Scientist: How can a small helical binder cover exposed leucines and phenylalanines while accommodating the acidic and basic side chains around them? That is the problem posed by this site on MraZ, a transcriptional regulator from Oceanobacillus iheyensis.

The target sequence is MFMGEFLHSIDTKGRIIVPSKFRDNLGSSFVVTRGLDKCLFAYPMDEWKILEEKLKQLPLTKKDARAFTRFFFSGAIECEVDKQGRINIPANLRNYAGLEKDCNVIGVSNRVEFWANDAWEDYVTESEDSFAEIAENLMDFDI

The starting binder is HHSSGSSSSEEREQRIIEMLFDRIDELMEFLKNEDDKGSPEYRIARRAAIDVMEMLLEVLMAN

Folding the sequences together gives this model.
Amino acid sequence: MFMGEFLHSIDTKGRIIVPSKFRDNLGSSFVVTRGLDKCLFAYPMDEWKILEEKLKQLPLTKKDARAFTRFFFSGAIECEVDKQGRINIPANLRNYAGLEKDCNVIGVSNRVEFWANDAWEDYVTESEDSFAEIAENLMDFDI
Amino acid sequence: HHSSGSSSSEEREQRIIEMLFDRIDELMEFLKNEDDKGSPEYRIARRAAIDVMEMLLEVLMAN
Repeated sequence: MFMGEFLHSIDTKGRIIVPSKFRDNLGSSFVVTRGLDKCLFAYPMDEWKILEEKLKQLPLTKKDARAFTRFFFSGAIECEVDKQGRINIPANLRNYAGLEKDCNVIGVSNRVEFWANDAWEDYVTESEDSFAEIAENLMDFDI
Repeated sequence: HHSSGSSSSEEREQRIIEMLFDRIDELMEFLKNEDDKGSPEYRIARRAAIDVMEMLLEVLMAN
């Protein structure tokens, strides 16, 4: 179970602190891959195995099921936490998520997410605007 | 008699997964064919596609 958000910096070599609150449940080794928004997903090994098993059960005759599976597996790497509590995020994943300096490291139930701070703030702002629009539409419904 | 309730529950989950993929396919086809990636229509469809893919992950990981 992961919850909370933590601000950490990524260095020019791609190393970033794993928040101490997340280390026990992530373990010393875990999988990092592309997120669905412009972020990265990090799964403990046991959660990654569940996702892997479920993706293998998808109907591979469907083009989008194959694409969904390839999206997660082709970018996935196993990261090891070093003595300072850091992992190294390779350049392709840093470029995908725009990780350059300040990052928000977010707990989201069964996974951790790595966001560029600006991207996270934009996501939060957009979500607040969408909620207000949804609430207006609900007031128009006949109950 | 050999009826099973667990079979219908797994069939319902599989139907939900298929419906989510059908929706993803529709959205991805629209996004692929839209020339103006800065348009409101493109941005709305992109957000919808991400949301549907998040729903798919939730369904997959819930079991």

Colleague: Every structure and outcome here is computed by a model, with no experimental check.

Scientist: The first step is F21R+D25F, in the binder's first helix. F21 rests against target L58, D64, A65 and F68, while D25 hydrogen-bonds to the backbone of target D64, close to its negative charge.

Colleague: The modelled interaction gets much weaker, so the starting design stays. No reliable pose emerges, but arginine plausibly fits poorly where a ring covered nonpolar surface.

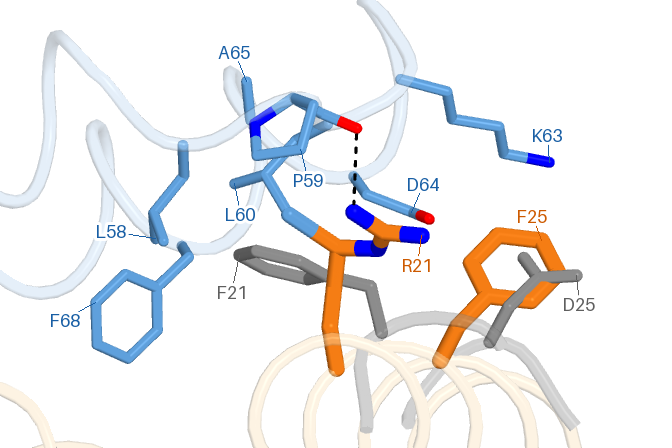
F21R+D25F near target L58, D64 and F68, with old side chains gray, new ones orange and target residues blue. Here and below, any dashes link polar atoms that lie close in one sampled model; a bond that most other predictions lack is treated as absent in the text.

Scientist: What about F21Q+D25S+E54I? E54, in the second helix, touches target L36 and forms a salt bridge with R111, near the acidic D37 and E113.

Colleague: Predicted affinity falls sharply, again without a trustworthy pose. A polar residue at 21 is one suspect, though the replacements cannot be separated.

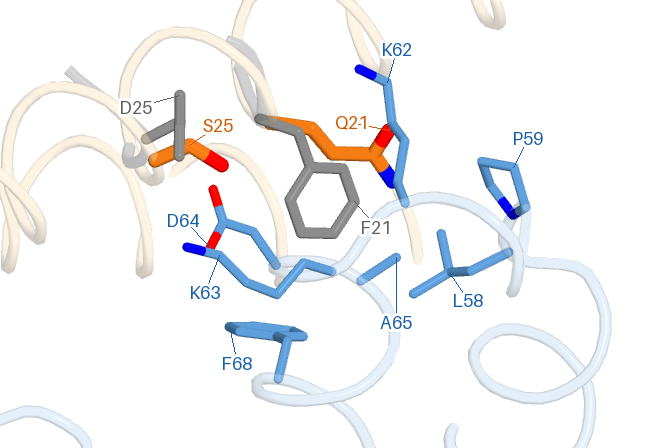
F21Q+D25S laid onto the earlier pose, near target L58, D64 and F68.

Scientist: And I50K+L56D? In the second helix, I50 touches target L36 and D37, and L56 meets target F68.

Colleague: This is predicted to destabilize the complex greatly, leaving its geometry uncertain. Burying charges against hydrophobic partners probably costs too much lost hydration.

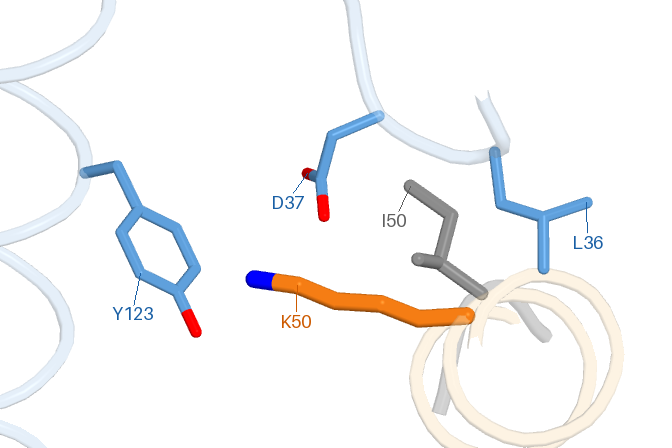
I50K laid onto the earlier pose, near target L36, D37 and Y123.

Scientist: Next is I50F+L60I. Further along that helix from I50, L60 lies against target K54.

Colleague: The variant is predicted to bind more weakly, and is set aside. Both new residues keep the old partners, but binder E54 loses target L36. Perhaps the bulky ring disturbs packing there.

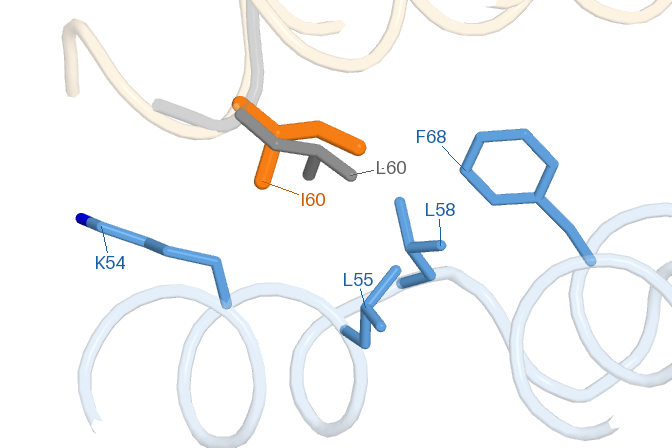
L60I beside target K54, L55 and L58.

Scientist: How about L56V+L57F? Both leucines touch target F68, and L57 also reaches L36 and F72.

Colleague: Predicted affinity is about level, so neither is kept. F57 meets target F41, F68 and F72, while V56 only grazes L58. Other contacts shift too, and gains may offset losses.

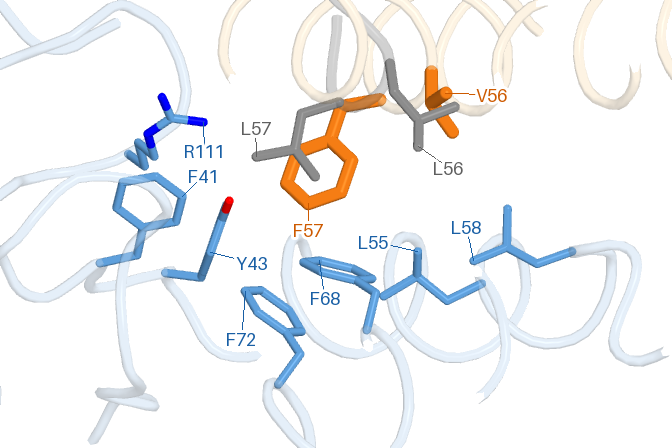
L56V+L57F near target F41, L58, F68 and F72.

Scientist: Then F21W+R46Q. F21 occupies the patch around target A65, and R46, in the second helix, just brushes target K38.

Colleague: The modelled interaction gets weaker. W21 keeps the old contacts and adds target K62, but Q46 has no steady partner and binder D25 loses its hydrogen bond. Tryptophan may be too large.

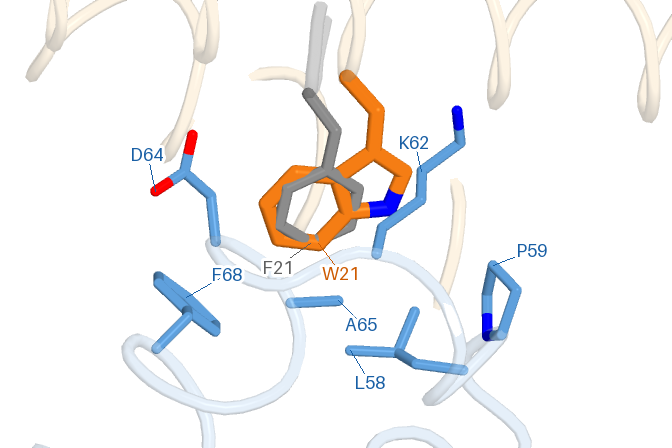
F21W among target L58, K62, D64, A65 and F68.

Scientist: What does F21L+M28N+M53Q do? Besides changing F21, it replaces M28, which has no lasting target contact, and M53, which touches target L36 and F68.

Colleague: It is predicted to strengthen binding, and becomes the best design so far. L21 nestles against target P59, K62, D64 and A65, N28 hydrogen-bonds to D64, and Q53 keeps methionine's partners. Binder D25 loses its backbone bond, while E29 gains a salt bridge to target K63. A compact hydrophobe and a new hydrogen-bond donor plausibly suit this edge, but the credit is shared.

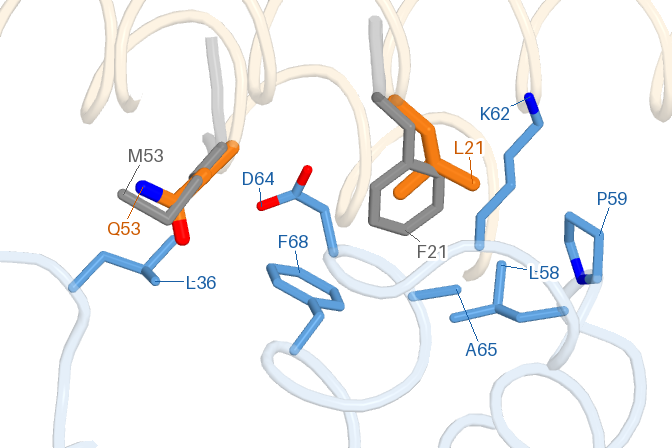
F21L+M53Q near target L36, P59, K62, A65 and F68.

Scientist: On that design, consider D25Y+L60V. D25 now pairs with target K63 while still near D64, and L60 touches target K54.

Colleague: Predicted binding hardly changes, so both are dropped. Y25 lies against target K63 and D64, and V60 retains K54. Relief from repulsion may balance the lost salt bridge and looser packing nearby.

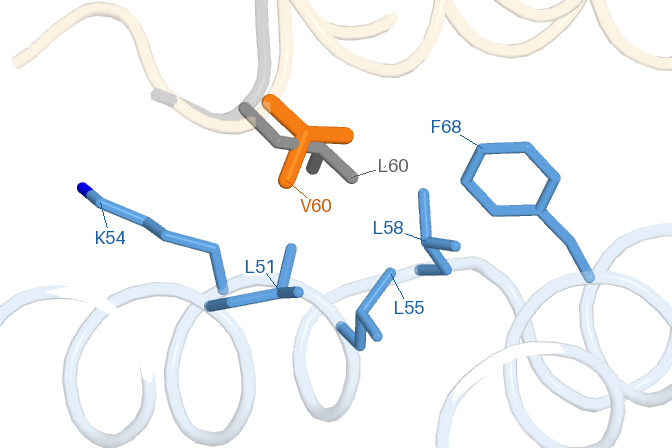
L60V near target L51, K54 and L55.

Scientist: And D25S+K32A? That replaces the same aspartate, plus a first-helix lysine with no steady target partner.

Colleague: Predicted affinity rises, making this the best design so far. S25 hydrogen-bonds to target D64, although the salt bridges to K63 go, and A32 makes no lasting contact. A neutral donor probably suits that carboxylate better than another acid. This suggests that the earlier loss with D25S came from its companions.

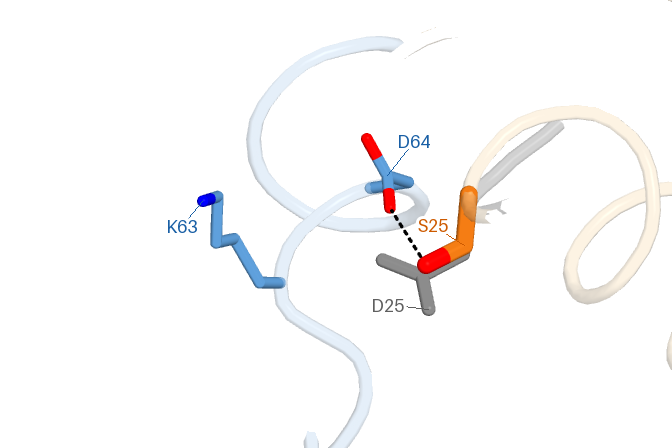
D25S beside target K63 and D64.

Scientist: Next comes D22S+R47W+I50F. D22 forms a salt bridge with target K62. R47, in the second helix, forms one with target D37 and touches Y123, while I50 meets L36 and D37.

Colleague: The design is predicted to bind far more weakly. S22 loses contact, W47 turns to target E126 and S127, and F50 keeps only D37. Giving up both charge pairs is a likely cause, despite new ones elsewhere.

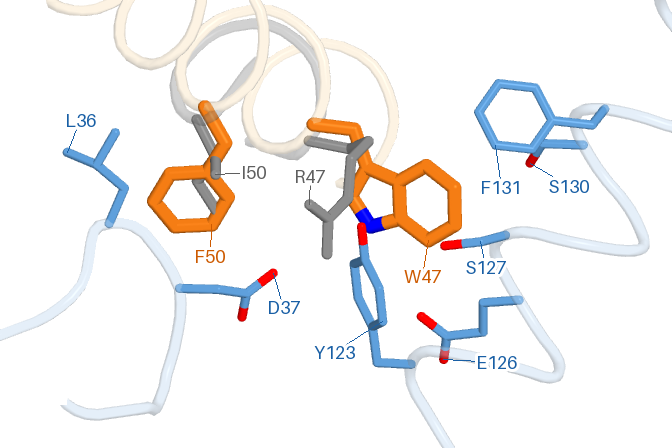
R47W+I50F near target L36, D37, Y123 and E126.

Scientist: What about R47F+L60V? R47 has those same partners, and L60 currently touches target K54 and L58.

Colleague: That is predicted to weaken binding severely. F47 lies against target E126 and S130, and V60 keeps only K54. Since L60V appeared in a neutral step, suspicion falls on losing arginine's pairing with target D37.

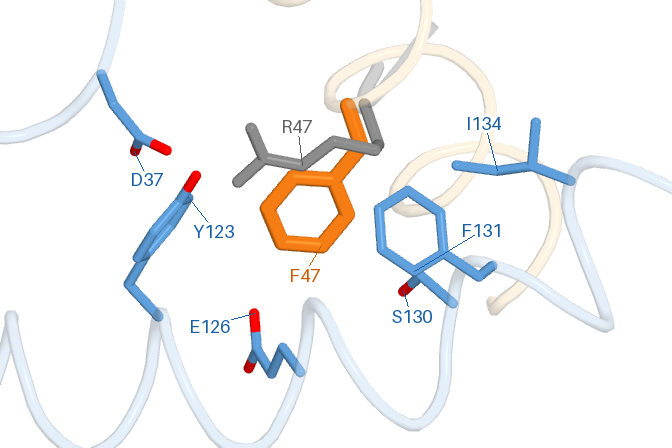
R47F near target D37, Y123, E126 and S130.

Scientist: Then E13S+Q53V. E13, in the first helix, grazes target K54, and Q53 rests on target L36 and F68.

Colleague: The modelled interaction becomes far weaker. S13 has no steady contact and V53 keeps both partners, but binder E54 loses target L36 and binder L57 loses F41. Short, branched valine may fit this helical position less well than methionine or glutamine.

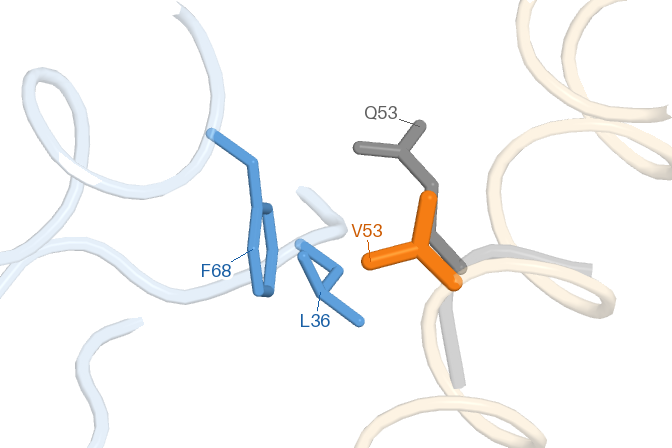
Q53V beside target L36 and F68.

Scientist: How does E18V+S25V+N63G fare? E18 has no stable partner, S25 hydrogen-bonds to target D64, and N63, at the binder's end, brushes target K54.

Colleague: It is predicted to destabilize the complex considerably. V18 touches target K62, G63 makes a backbone hydrogen bond with K54, and V25 meets D64 without bonding. Losing the hydroxyl may contribute, but the other replacements could matter too.

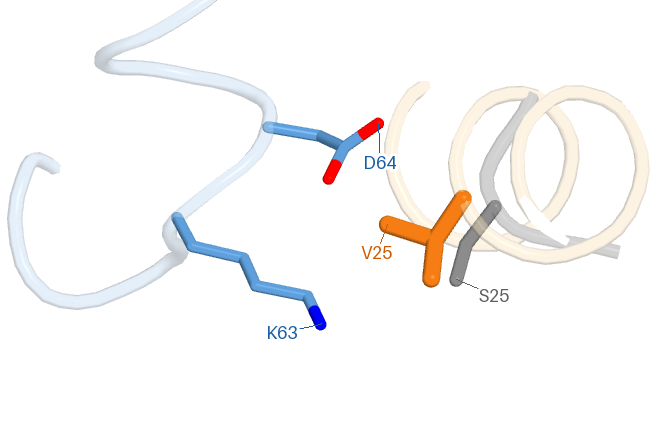
S25V beside target K63 and D64.

Scientist: And E54Y+L60I? E54 touches target L36 and pairs with R111, close to acidic D37 and E113. L60 contacts target K54 and L58.

Colleague: The modelled interaction gets stronger, and this is now the best design so far. Y54 packs against target L36, D37 and F41, and hydrogen-bonds to both the side chain and backbone of D37. I60 touches target K54 and L55, while binder L57 loses F41 and F72. Tyrosine plausibly removes repulsion while supplying a ring and a donor, which isoleucine at 54 could not supply. Its effect is not isolated from L60I, though.

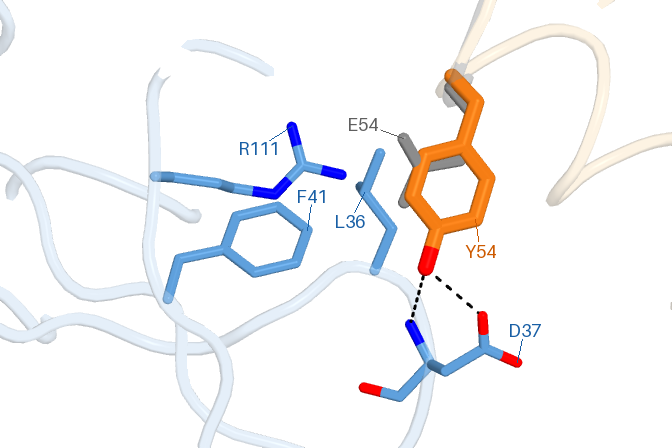
E54Y among target L36, D37, F41 and R111.

Scientist: Next is S8E+E13K, at two first-helix positions now without steady target contacts.

Colleague: Predicted affinity stays about the same, so neither is adopted. E8 finds no partner, and K13 sits near the like charge of target K54, apparently at little cost.

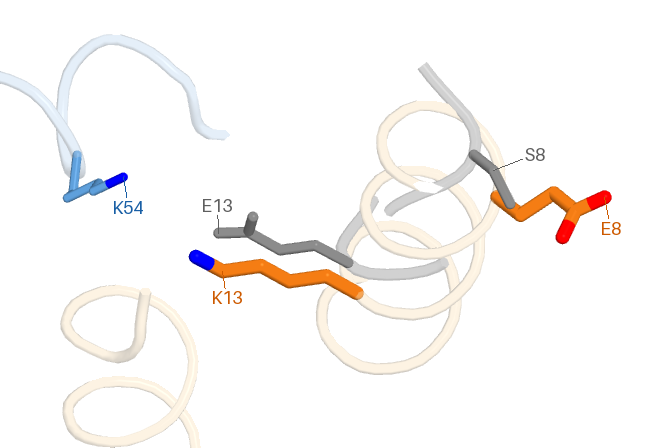
S8E+E13K, with target K54.

Scientist: What about H2N+E13K? H2, in the binder's opening tail, also lacks a regular partner.

Colleague: The modelled interaction is essentially unchanged. N2 stays free and K13 again approaches target K54, where water may screen the charges.

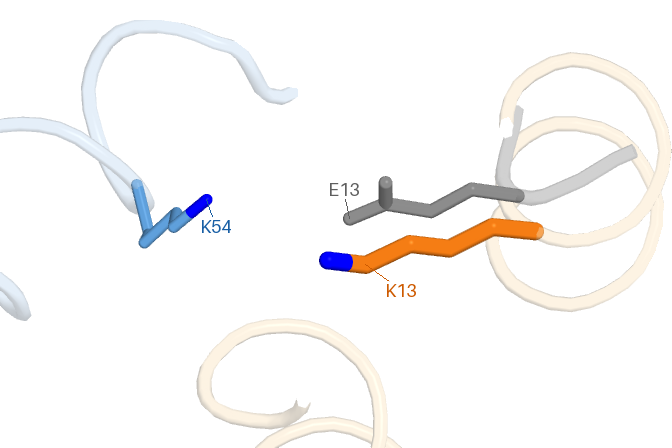
E13K near target K54.

Scientist: And S8E+E58D? Like S8, the second helix's E58 makes no sustained target contact.

Colleague: The complex is predicted to be about as stable. Neither new acid engages the target, which probably explains why.

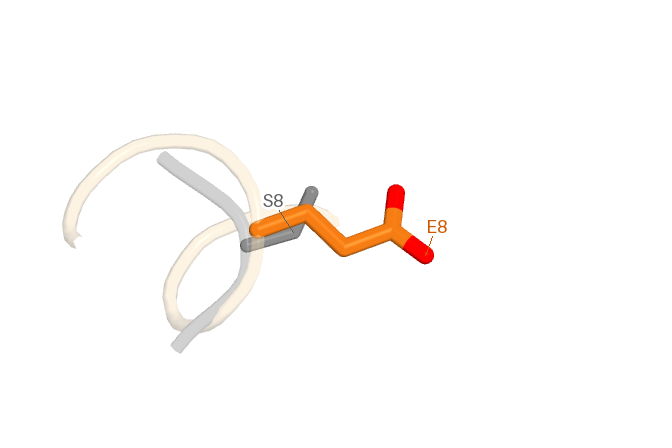
S8E, with the old binder laid onto the new pose and no target residue close enough to draw.

Scientist: Then H2N+S9A+E34I, in the tail, first helix and connecting loop, where none has a steady target partner.

Colleague: Predicted binding holds level, and nothing carries forward. The new residues also stay off the interface, so added hydrophobicity presumably has no target surface to cover.

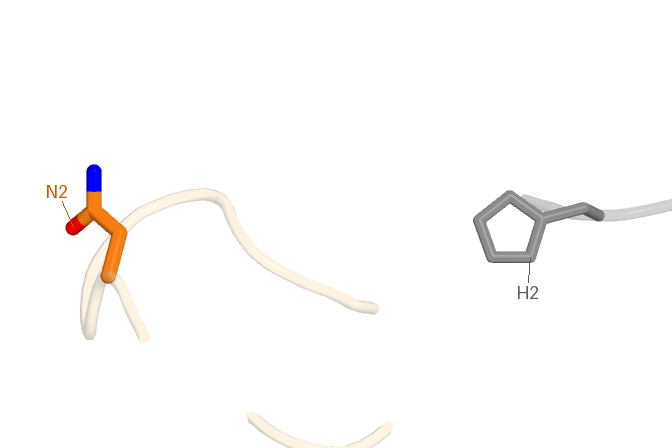
H2N, with the old binder laid onto the new pose and no target residue within drawing range.

Scientist: How about S4G+E11A+E13K, in the tail and first helix, again without stable contacts beforehand?

Colleague: There is no appreciable change in predicted affinity. G4 and A11 remain unengaged, and K13 neighbours target K54. This end of the binder seems to contribute little.

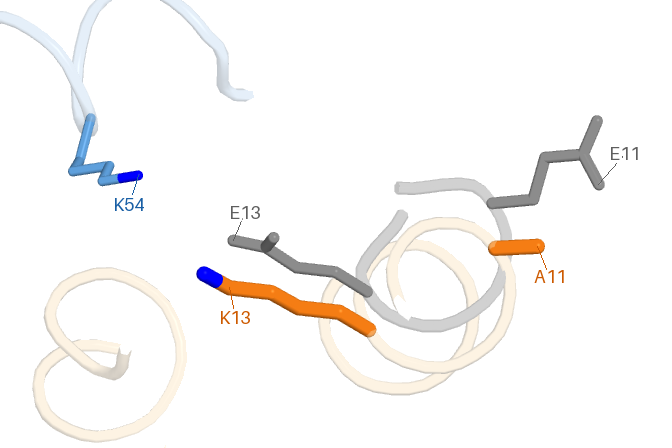
E11A+E13K, with target K54.

Scientist: Which design is best overall?

Colleague: The one carrying F21L+D25S+M28N+K32A+M53Q+E54Y+L60I. It is predicted to bind far more tightly than the start, with a confidently modelled interface.

Its sequence is HHSSGSSSSEEREQRIIEMLLDRISELNEFLANEDDKGSPEYRIARRAAIDVQYMLLEVIMAN

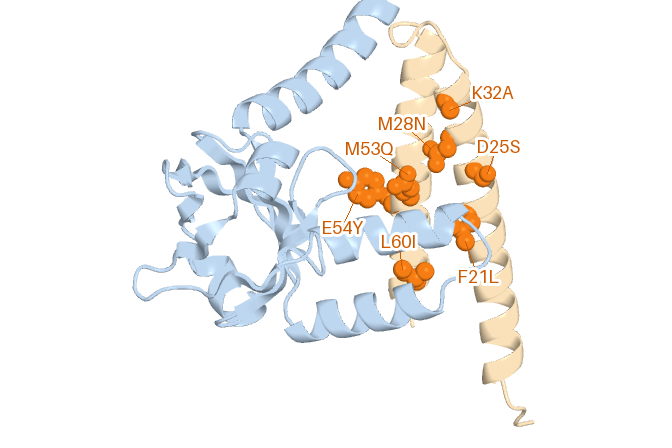
The final complex, with the target pale blue, the binder pale orange and side chains that differ from the start as orange spheres.

Scientist: So what does this target want from a binder?

Colleague: On the first helix, the predictions favor a compact hydrophobe at 21 against target P59 and A65, an acid at 22 for target K62, and small neutral donors at 25 and 28 for target D64. On the second, they favor arginine at 47 and tyrosine at 54, both engaging target D37. Aliphatic residues at 50, 56, 60 and 61 cover target L36, F68, L55 and L51, respectively, and a long, unbranched side chain at 53 spans target L36 and F68.

They disfavor polar or oversized residues at 21, aromatics at 47 or 50, charges at 50 or 56, and valine at 25 or 53. Because replacements came in groups, each preference is an inference. Changes confined to positions away from the interface make little predicted difference.